# Antibody mutations against RidA

The target is the enamine deaminase RidA from Actinomycetota.

Target sequence: MVPFDFPGECSPNGYSNVVTIDSGARLVWTSGQVAAGPDGVVPSGWEEQTRQVFRNLGAALETAGASWEHVVKLTFYVVGTDELPVVRAVRDEFVNVAAPPTSTLIRVAGLLRPEFLLEVEAVAAL

Starting antibody Fv, numbered sequentially along each chain: VH: EVQLVQSGAEVKKPGASVKVSCKASGYPNPYAFMHWVRQAPGQGLEWIGGILPGNGDTIYRRKFQGRVTMTADTSTSTVYMELSSLRSEDTAVYYCARQFARSLGYWGQGTLVTVSS VL: DVQVTQSPSSLSASVGDRVTITCRSSQSSYDIGDGYGLSWYLHKPGKAPQLLIYEASYRESGVPDRFSGSGSGTDFTLTISSLQPEDFATYYCMQYSDGLFTFGQGTKVEIK

Computed backbone of the complex, before any changes:
């Protein structure tokens, strides 16, 4: 049982429009995650970078006792939009596709290092 | 990386049932759809159906509706496909696959099911 | 029901040839997916199928760049720009529609 609800219909692009969070829920914010793995290696492609970002998010959530089922919001910062189908495909390997988080996606001029293609942050409630 | 390992080959008589398993490893969060695809000798690939392990939701190709049952055990990261009322035409290699986008990105090694009298 | 037809059913080619395989769906995809939700697979005897292209045109990680996908509407194409010895296999397209997957009948690529 999670302390939140996604009222209404889910977007065909795989996100919920709204979340309501119960009073007293424990809230978790992650820092933005980039595609540097534990060894510092940054993969060169959108699919590989997105997968690494989501693995890093999962690890961050785990330190607070949260998992992907607790995630209520994802915010994406991407340097280009041609590969969004790839980003959505990888996202859907991690999120609950039957009750997906709310989502914001922003195209940015650049990220901290030029090899990063995307950065993602998450909010969870448990 | 996701790895899918299936149960071993089966030999069955017509009218029997078979249950094939598919265990996922490499990433512990199985919120993606798992699918079953078969290939009969001399034939192409044929999608059978899929299951979302986290809630048990299933969708089956109409041809198999009523003969197939897919189940999941999330504690062992394993999905199952049971096909009943077997016929000789059900002789095939059965593959499990994990959905990626609107495609099948990760595949098990296949399980040969032989139906013969 | 969606019908998915590949052409040709088989072909013979030499190493280095450009190979083109087409996939046609009986339903218009303009209303729903505009060609996305269409994927291509390579299948060799005794091995599991391998995803090559997803969402009509995106190459899966680890797939050589000689493989490319294109198409629109109901018509899609897999191209192998320079056929290699390891590319002799059967190729399948698969369409996703409303939670259902439908494979084409396959195209066998044989060495000449």
């Amino acid at each position: 049982m999670v302390p939140f609800d996604f009222p209404g219909e889910c977007s065909p692009n795989g996100y919920s429009n709204v979340v309501t969070i119960d009073s007293g829920a424990r809230l978790v914010w992650t820092s933005g995650q980039v595609a540097a793995g534990p060894d510092g290696v940054v993969p060169s492609g959108w699919e590989e970078q997105t997968r690494q970002v989501f693995r890093n998010l999962g690890a961050a959530l785990e330190t607070a006792g949260a998992s992907w089922e607790h995630v209520v919001k994802l915010t994406f910062y991407v340097v280009g939009t041609d590969e969004l189908p790839v980003v959505r495909a990888v996202r859907d390997e991690f999120v609950n596709v039957a009750a997906p988080p709310t989502s914001t996606l922003i195209r940015v001029a650049g990220l901290l290092r030029p090899e990063f293609l995307l950065e993602v942050e998450a909010v969870a409630a448990l | 990386e996701v790895q899918l390992v299936q149960s071993g080959a089966e030999v069955k008589k017509p009218g029997a049932s078979v249950k094939v398993s598919c265990k996922a490893s490499g990433y512990p969060n199985p919120y993606a759809f798992m699918h079953w695809v078969r290939q009969a000798p001399g034939q192409g690939l044929e999608w059978i159906g899929g299951i979302l392990p986290g809630n048990g939701d299933t969708i089956y190709r109409r041809k198999f509706q009523g003969r197939v049952t897919m189940t999941a055990d999330t504690s062992t990261s394993t999905v199952y496909m049971e096909l009943s009322s077997l016929r000789s035409e059900d002789t095939a290699v059965y593959y499990c696959a994990r959905q990626f986008a609107r495609s099948l990105g990760y595949w098990g090694q296949g399980t040969l099911v032989t139906v013969s009298s | 029901d969606v019908q998915v037809t590949q052409s040709p059913s088989s072909l013979s080619a030499s190493v280095g040839d450009r190979v083109t395989i087409t996939c046609r769906s009986s339903q218009s995809s303009y209303d729903i997916g505009d060609g996305y939700g269409l994927s291509w697979y390579l299948h060799k005897p005794g091995k599991a199928p391998q995803l090559l292209i997803y969402e009509a045109s995106y190459r899966e990680s680890g797939v050589p760049d000689r493989f490319s996908g294109s198409g629109s509407g109901t018509d899609f194409t897999l191209t192998i720009s320079s056929l290699q010895p390891e590319d002799f296999a059967t190729y399948y397209c698969m369409q996703y529609s409303d939670g259902l997957f439908t494979f084409g009948q396959g195209t066998k690529v044989e060495i000449k």

Every structure and effect on binding described here comes from computation, not experiment.

## Heavy A32N / light D34N

Q: What happens when CDR-H1 and CDR-L1 each gain an asparagine?

A: The mutant is a better predicted binder and becomes the current lead. Neither original residue had a steady target contact. Heavy N32 now hydrogen-bonds to the backbone of target D92, while light N34 grazes target P12, N13, P85 and R88. Heavy N29 gains a bond to the target V95 backbone, and heavy Y31 loses contact with target E69. The new bonds may explain the gain, but neither mutation can be credited alone.

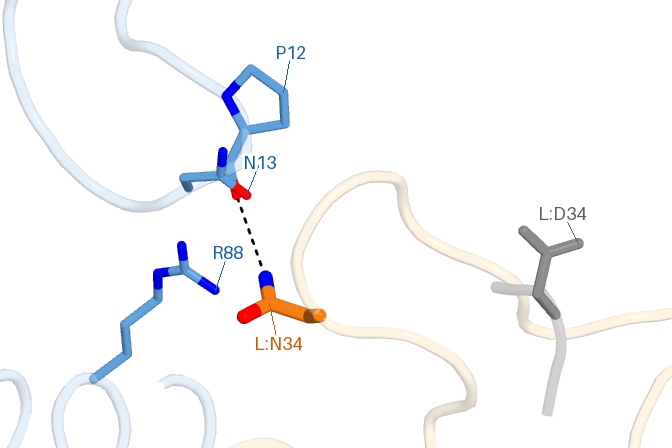
Light D34N near target P12, N13 and R88, with the old binder laid onto the new pose (old side chain gray, new orange, target blue). Dashes in these pictures mark polar contacts in a single prediction; only those that persist from model to model count as bonds in the text.

## Heavy A101Y / light N34R

Q: How do larger side chains fare in CDR-H3 and CDR-L1?

A: This pair is predicted to bind far worse and is dropped. Heavy A101 rested against target A89, and light N34 lay near target R88. Tyrosine might crowd the helix, or arginine might repel R88, but the mutant cannot be placed reliably enough to tell.

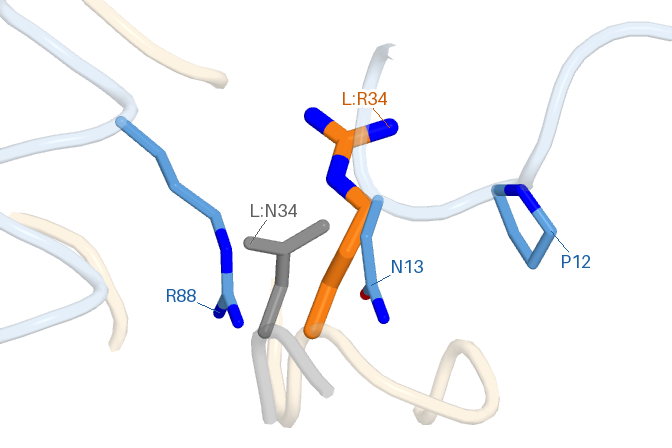
Light N34R, overlaid on the earlier pose, with target P12, N13 and R88.

## Heavy F100M

Q: What is the effect of exchanging this CDR-H3 ring for methionine?

A: It is predicted to be strongly deleterious, so phenylalanine stays. Heavy F100 packs against target E47, A89, V90 and E93, spanning two helices. The mutant's pose is uncertain, but a slimmer, flexible side chain probably fills that space less well.

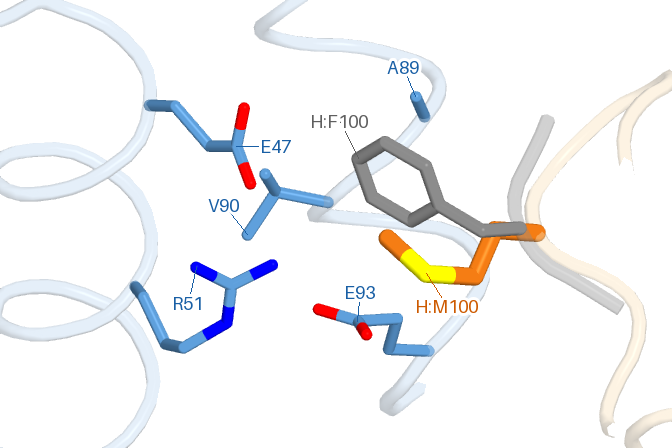
Heavy F100M, overlaid on the earlier pose, with target E47, R51, A89, V90 and E93.

## Light E60R

Q: What follows from reversing this charge in CDR-L2?

A: The mutant is predicted to bind far better and becomes the current lead. Light E60 put a negative charge beside target E47, whereas arginine forms a salt bridge with it. Turning repulsion into attraction apparently outweighs the new closeness to positively charged target R51. Elsewhere, heavy Y27 gains packing against target R55, and heavy N29 loses packing against target F94.

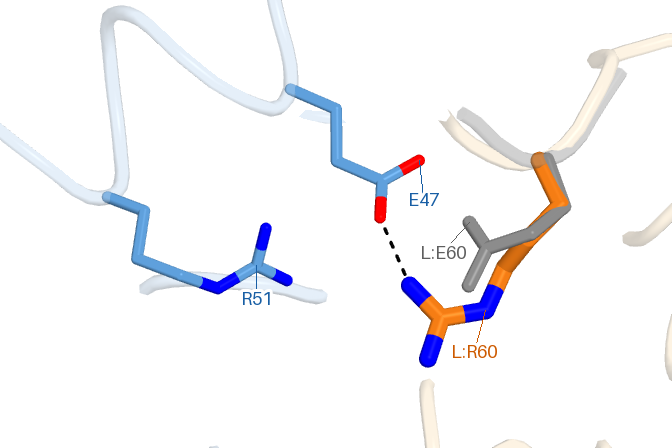
Light E60R with target E47 and R51.

## Light R60N

Q: How does an uncharged amide compare at the same position?

A: It makes a far poorer predicted binder, and arginine is kept. Asparagine has no steady target contact, and packing shifts elsewhere, with heavy F100 losing its contact with target E47. The lost salt bridge suggests that attracting E47 matters beyond simply not repelling it.

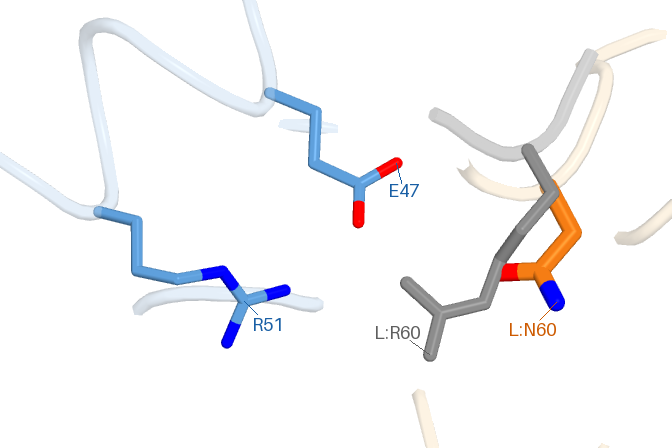
Light R60N with target E47 and R51.

## Heavy A101L

Q: What does leucine do opposite target A89?

A: Predicted binding is far worse, and the current lead stands. Alanine's methyl group already reaches target A89. No reliable pose emerges with leucine, but a lack of room against the helix would fit both this result and the earlier tyrosine-containing mutant.

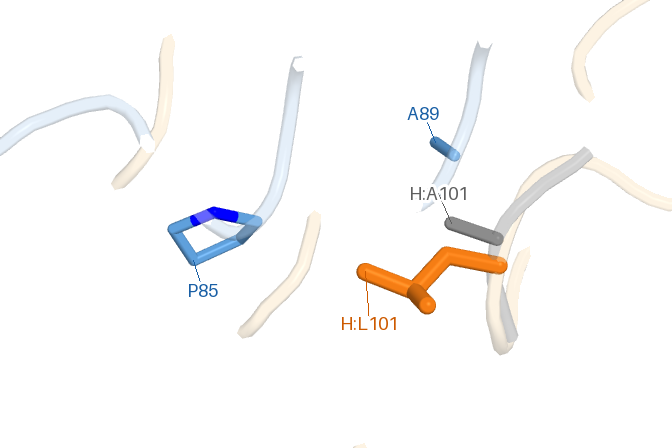
Heavy A101L with target P85 and A89.

## Heavy Y31H

Q: Does the type of ring matter at this CDR-H1 position?

A: The swap is predicted to be neutral and is not kept. Both residues pack against target N96 and share a backbone-to-backbone hydrogen bond with target V97. That bond needs no particular side chain, which may explain the tolerance.

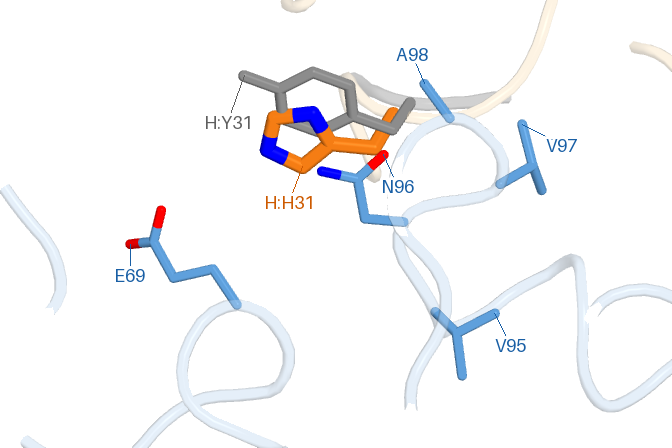
Heavy Y31H with target E69 and V95 through A98.

## Heavy N55L

Q: What comes of making this CDR-H2 residue hydrophobic?

A: Predicted binding is about the same, so asparagine remains. Either side chain only brushes target A98, so leucine probably buries too little surface to matter.

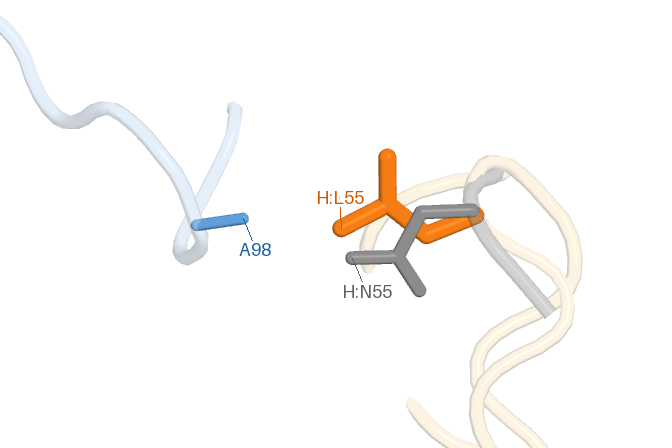
Heavy N55L with target A98.

## Light N34Q

Q: How does lengthening this amide by one carbon affect the design?

A: The mutant is a comparable predicted binder and is set aside. Asparagine skims target P12, N13 and R88, while glutamine hydrogen-bonds to the P12 backbone. Heavy Y27 also loses packing against target R55. A bond at the interface's edge may add little because water can satisfy the same groups.

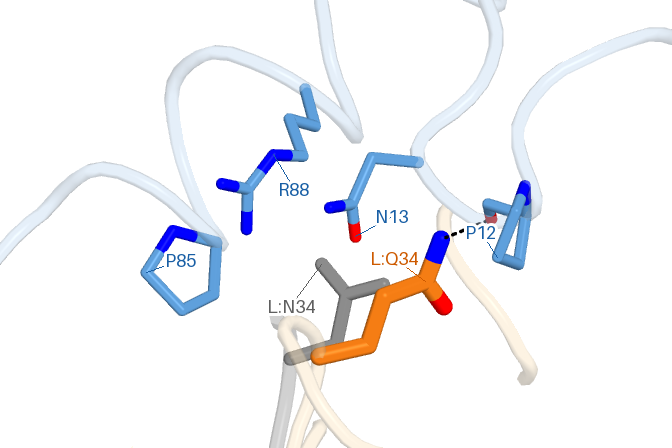
Light N34Q with target P12, N13, P85 and R88.

## Heavy N29S/Y31F

Q: What if one CDR-H1 side chain shrinks and another loses its hydroxyl?

A: Together they are predicted to be neutral, leaving the current lead unchanged. Heavy N29 hydrogen-bonds to the backbone of target E93, F94 and V95; serine keeps only the F94 bond and packs there too. Heavy F31 retains tyrosine's contacts and adds packing against target E69. The added packing may offset the lost bonds, or those bonds may contribute little.

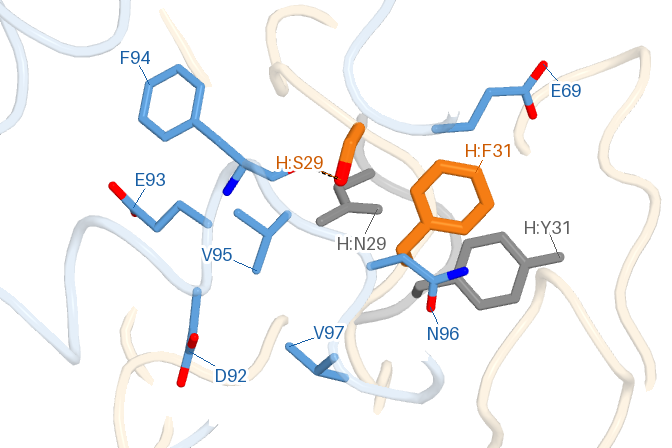
Heavy N29S/Y31F with target E69 and D92 through V97.

## Light Y54V/S61R

Q: What results from a smaller framework residue paired with a larger CDR-L2 residue?

A: The result is a far poorer predicted binder, which is discarded. Light Y54 hydrogen-bonds to target E47 and packs against target V86. Light S61 nestles against target E47 and E48, bonding to both. Valine lacks tyrosine's reach and hydroxyl, and arginine may be too bulky despite its complementary charge. With two mutations and no dependable pose, the cause remains open.

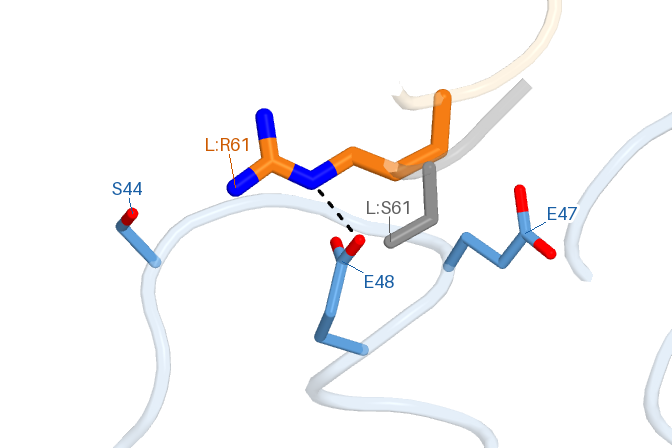
Light S61R with target S44, E47 and E48.

## Heavy N29T

Q: How does threonine compare with this CDR-H1 asparagine?

A: It is predicted to bind about as well and is not adopted. The bonds to the backbone of target E93, F94 and V95 disappear, with no steady contact replacing them. The contacts do not explain why this costs so little.

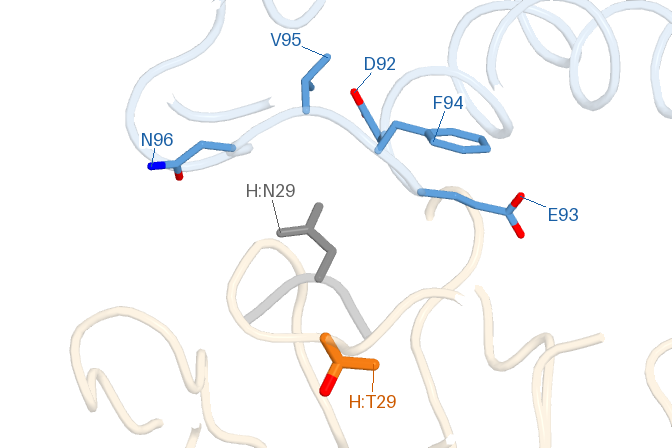
Heavy N29T with target D92 through N96.

## Heavy A101G

Q: What does removing the methyl group opposite target A89 do?

A: The mutation is predicted to be beneficial and joins the current lead. Glycine only grazes target A89, where alanine packed, and light E55 gains packing against target P85. Given the leucine result, less bulk here may let the surrounding interface settle more comfortably, though glycine's backbone freedom could also contribute.

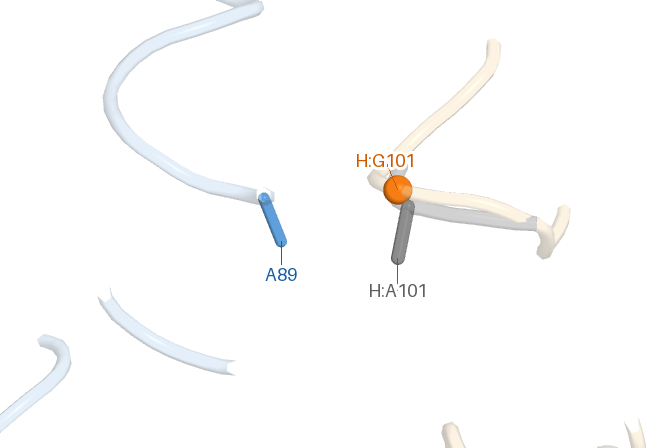
Heavy A101G with target A89.

## Heavy Y27V

Q: What happens when valine replaces this CDR-H1 tyrosine?

A: The predicted effect is neutral, and tyrosine stays. Its hydrogen bond and packing with target R55 vanish, as does the backbone bond between heavy Y31 and target V97. Heavy P28 gains packing against target E93 and F94, which may compensate.

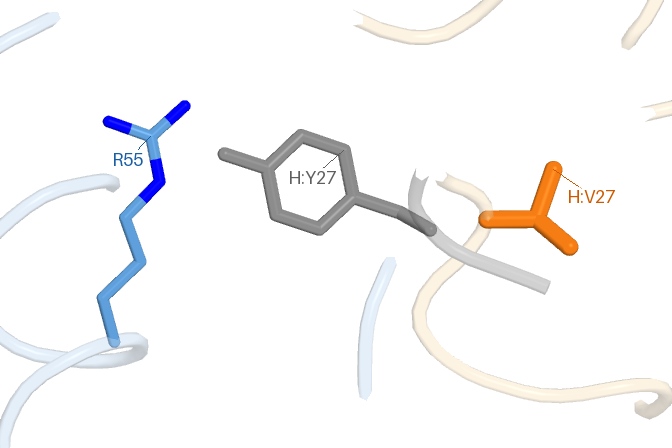
Heavy Y27V with target R55.

## Heavy Y27D / light Y58H

Q: How does the design respond when two tyrosines become aspartate and histidine?

A: Predicted binding is essentially unchanged, so neither mutation is kept. Heavy D27 makes no steady contact with target R55 despite their opposite charges. Light H58 preserves tyrosine's bond to the target D82 backbone and its packing against target E83, P85 and V86, and adds a bond to E83. Histidine appears to fill much the same role.

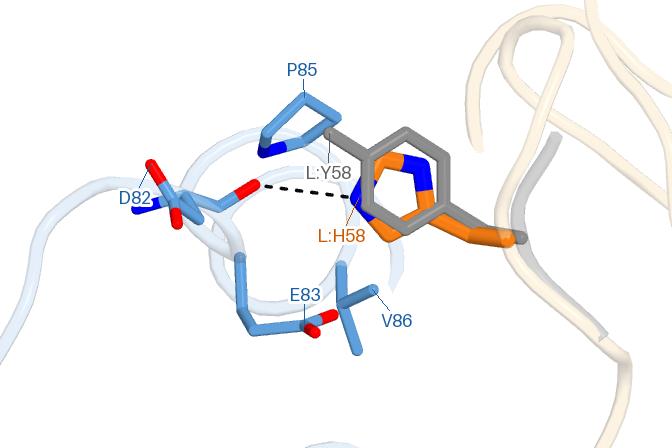
Light Y58H with target D82, E83, P85 and V86.

## Heavy A32N/A101G with light D34N/E60R

The best design in the series carries these four mutations. It is a far better predicted binder than the start, with a confidently modelled interface.

Final sequence: VH: EVQLVQSGAEVKKPGASVKVSCKASGYPNPYNFMHWVRQAPGQGLEWIGGILPGNGDTIYRRKFQGRVTMTADTSTSTVYMELSSLRSEDTAVYYCARQFGRSLGYWGQGTLVTVSS VL: DVQVTQSPSSLSASVGDRVTITCRSSQSSYDIGNGYGLSWYLHKPGKAPQLLIYEASYRRSGVPDRFSGSGSGTDFTLTISSLQPEDFATYYCMQYSDGLFTFGQGTKVEIK

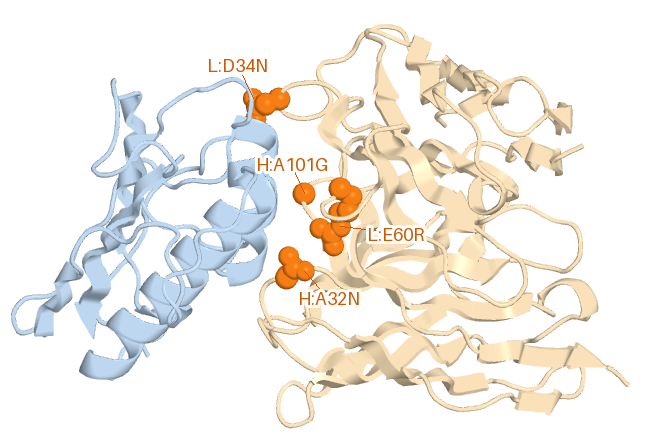
The final complex, with the target pale blue, the binder pale orange and side chains that differ from the start as orange spheres.

## What this target wants from a binder

The predictions most clearly favor three features against this largely helical site: arginine at light 60 to pair with target E47, phenylalanine at heavy 100 to span two helices, and minimal bulk at heavy 101 opposite target A89. Asparagines at heavy 32 and light 34 are favored as a pair. Light Y54 and S61, which both bond to target E47, appear worth preserving, although they were only changed together.

Heavy 27, 29, 31 and 55 and light 58 tolerate the replacements tried, and extra contacts there bring no clear predicted gain. The predictions disfavor glutamate or asparagine at light 60, methionine in place of the heavy 100 ring, and large side chains at heavy 101.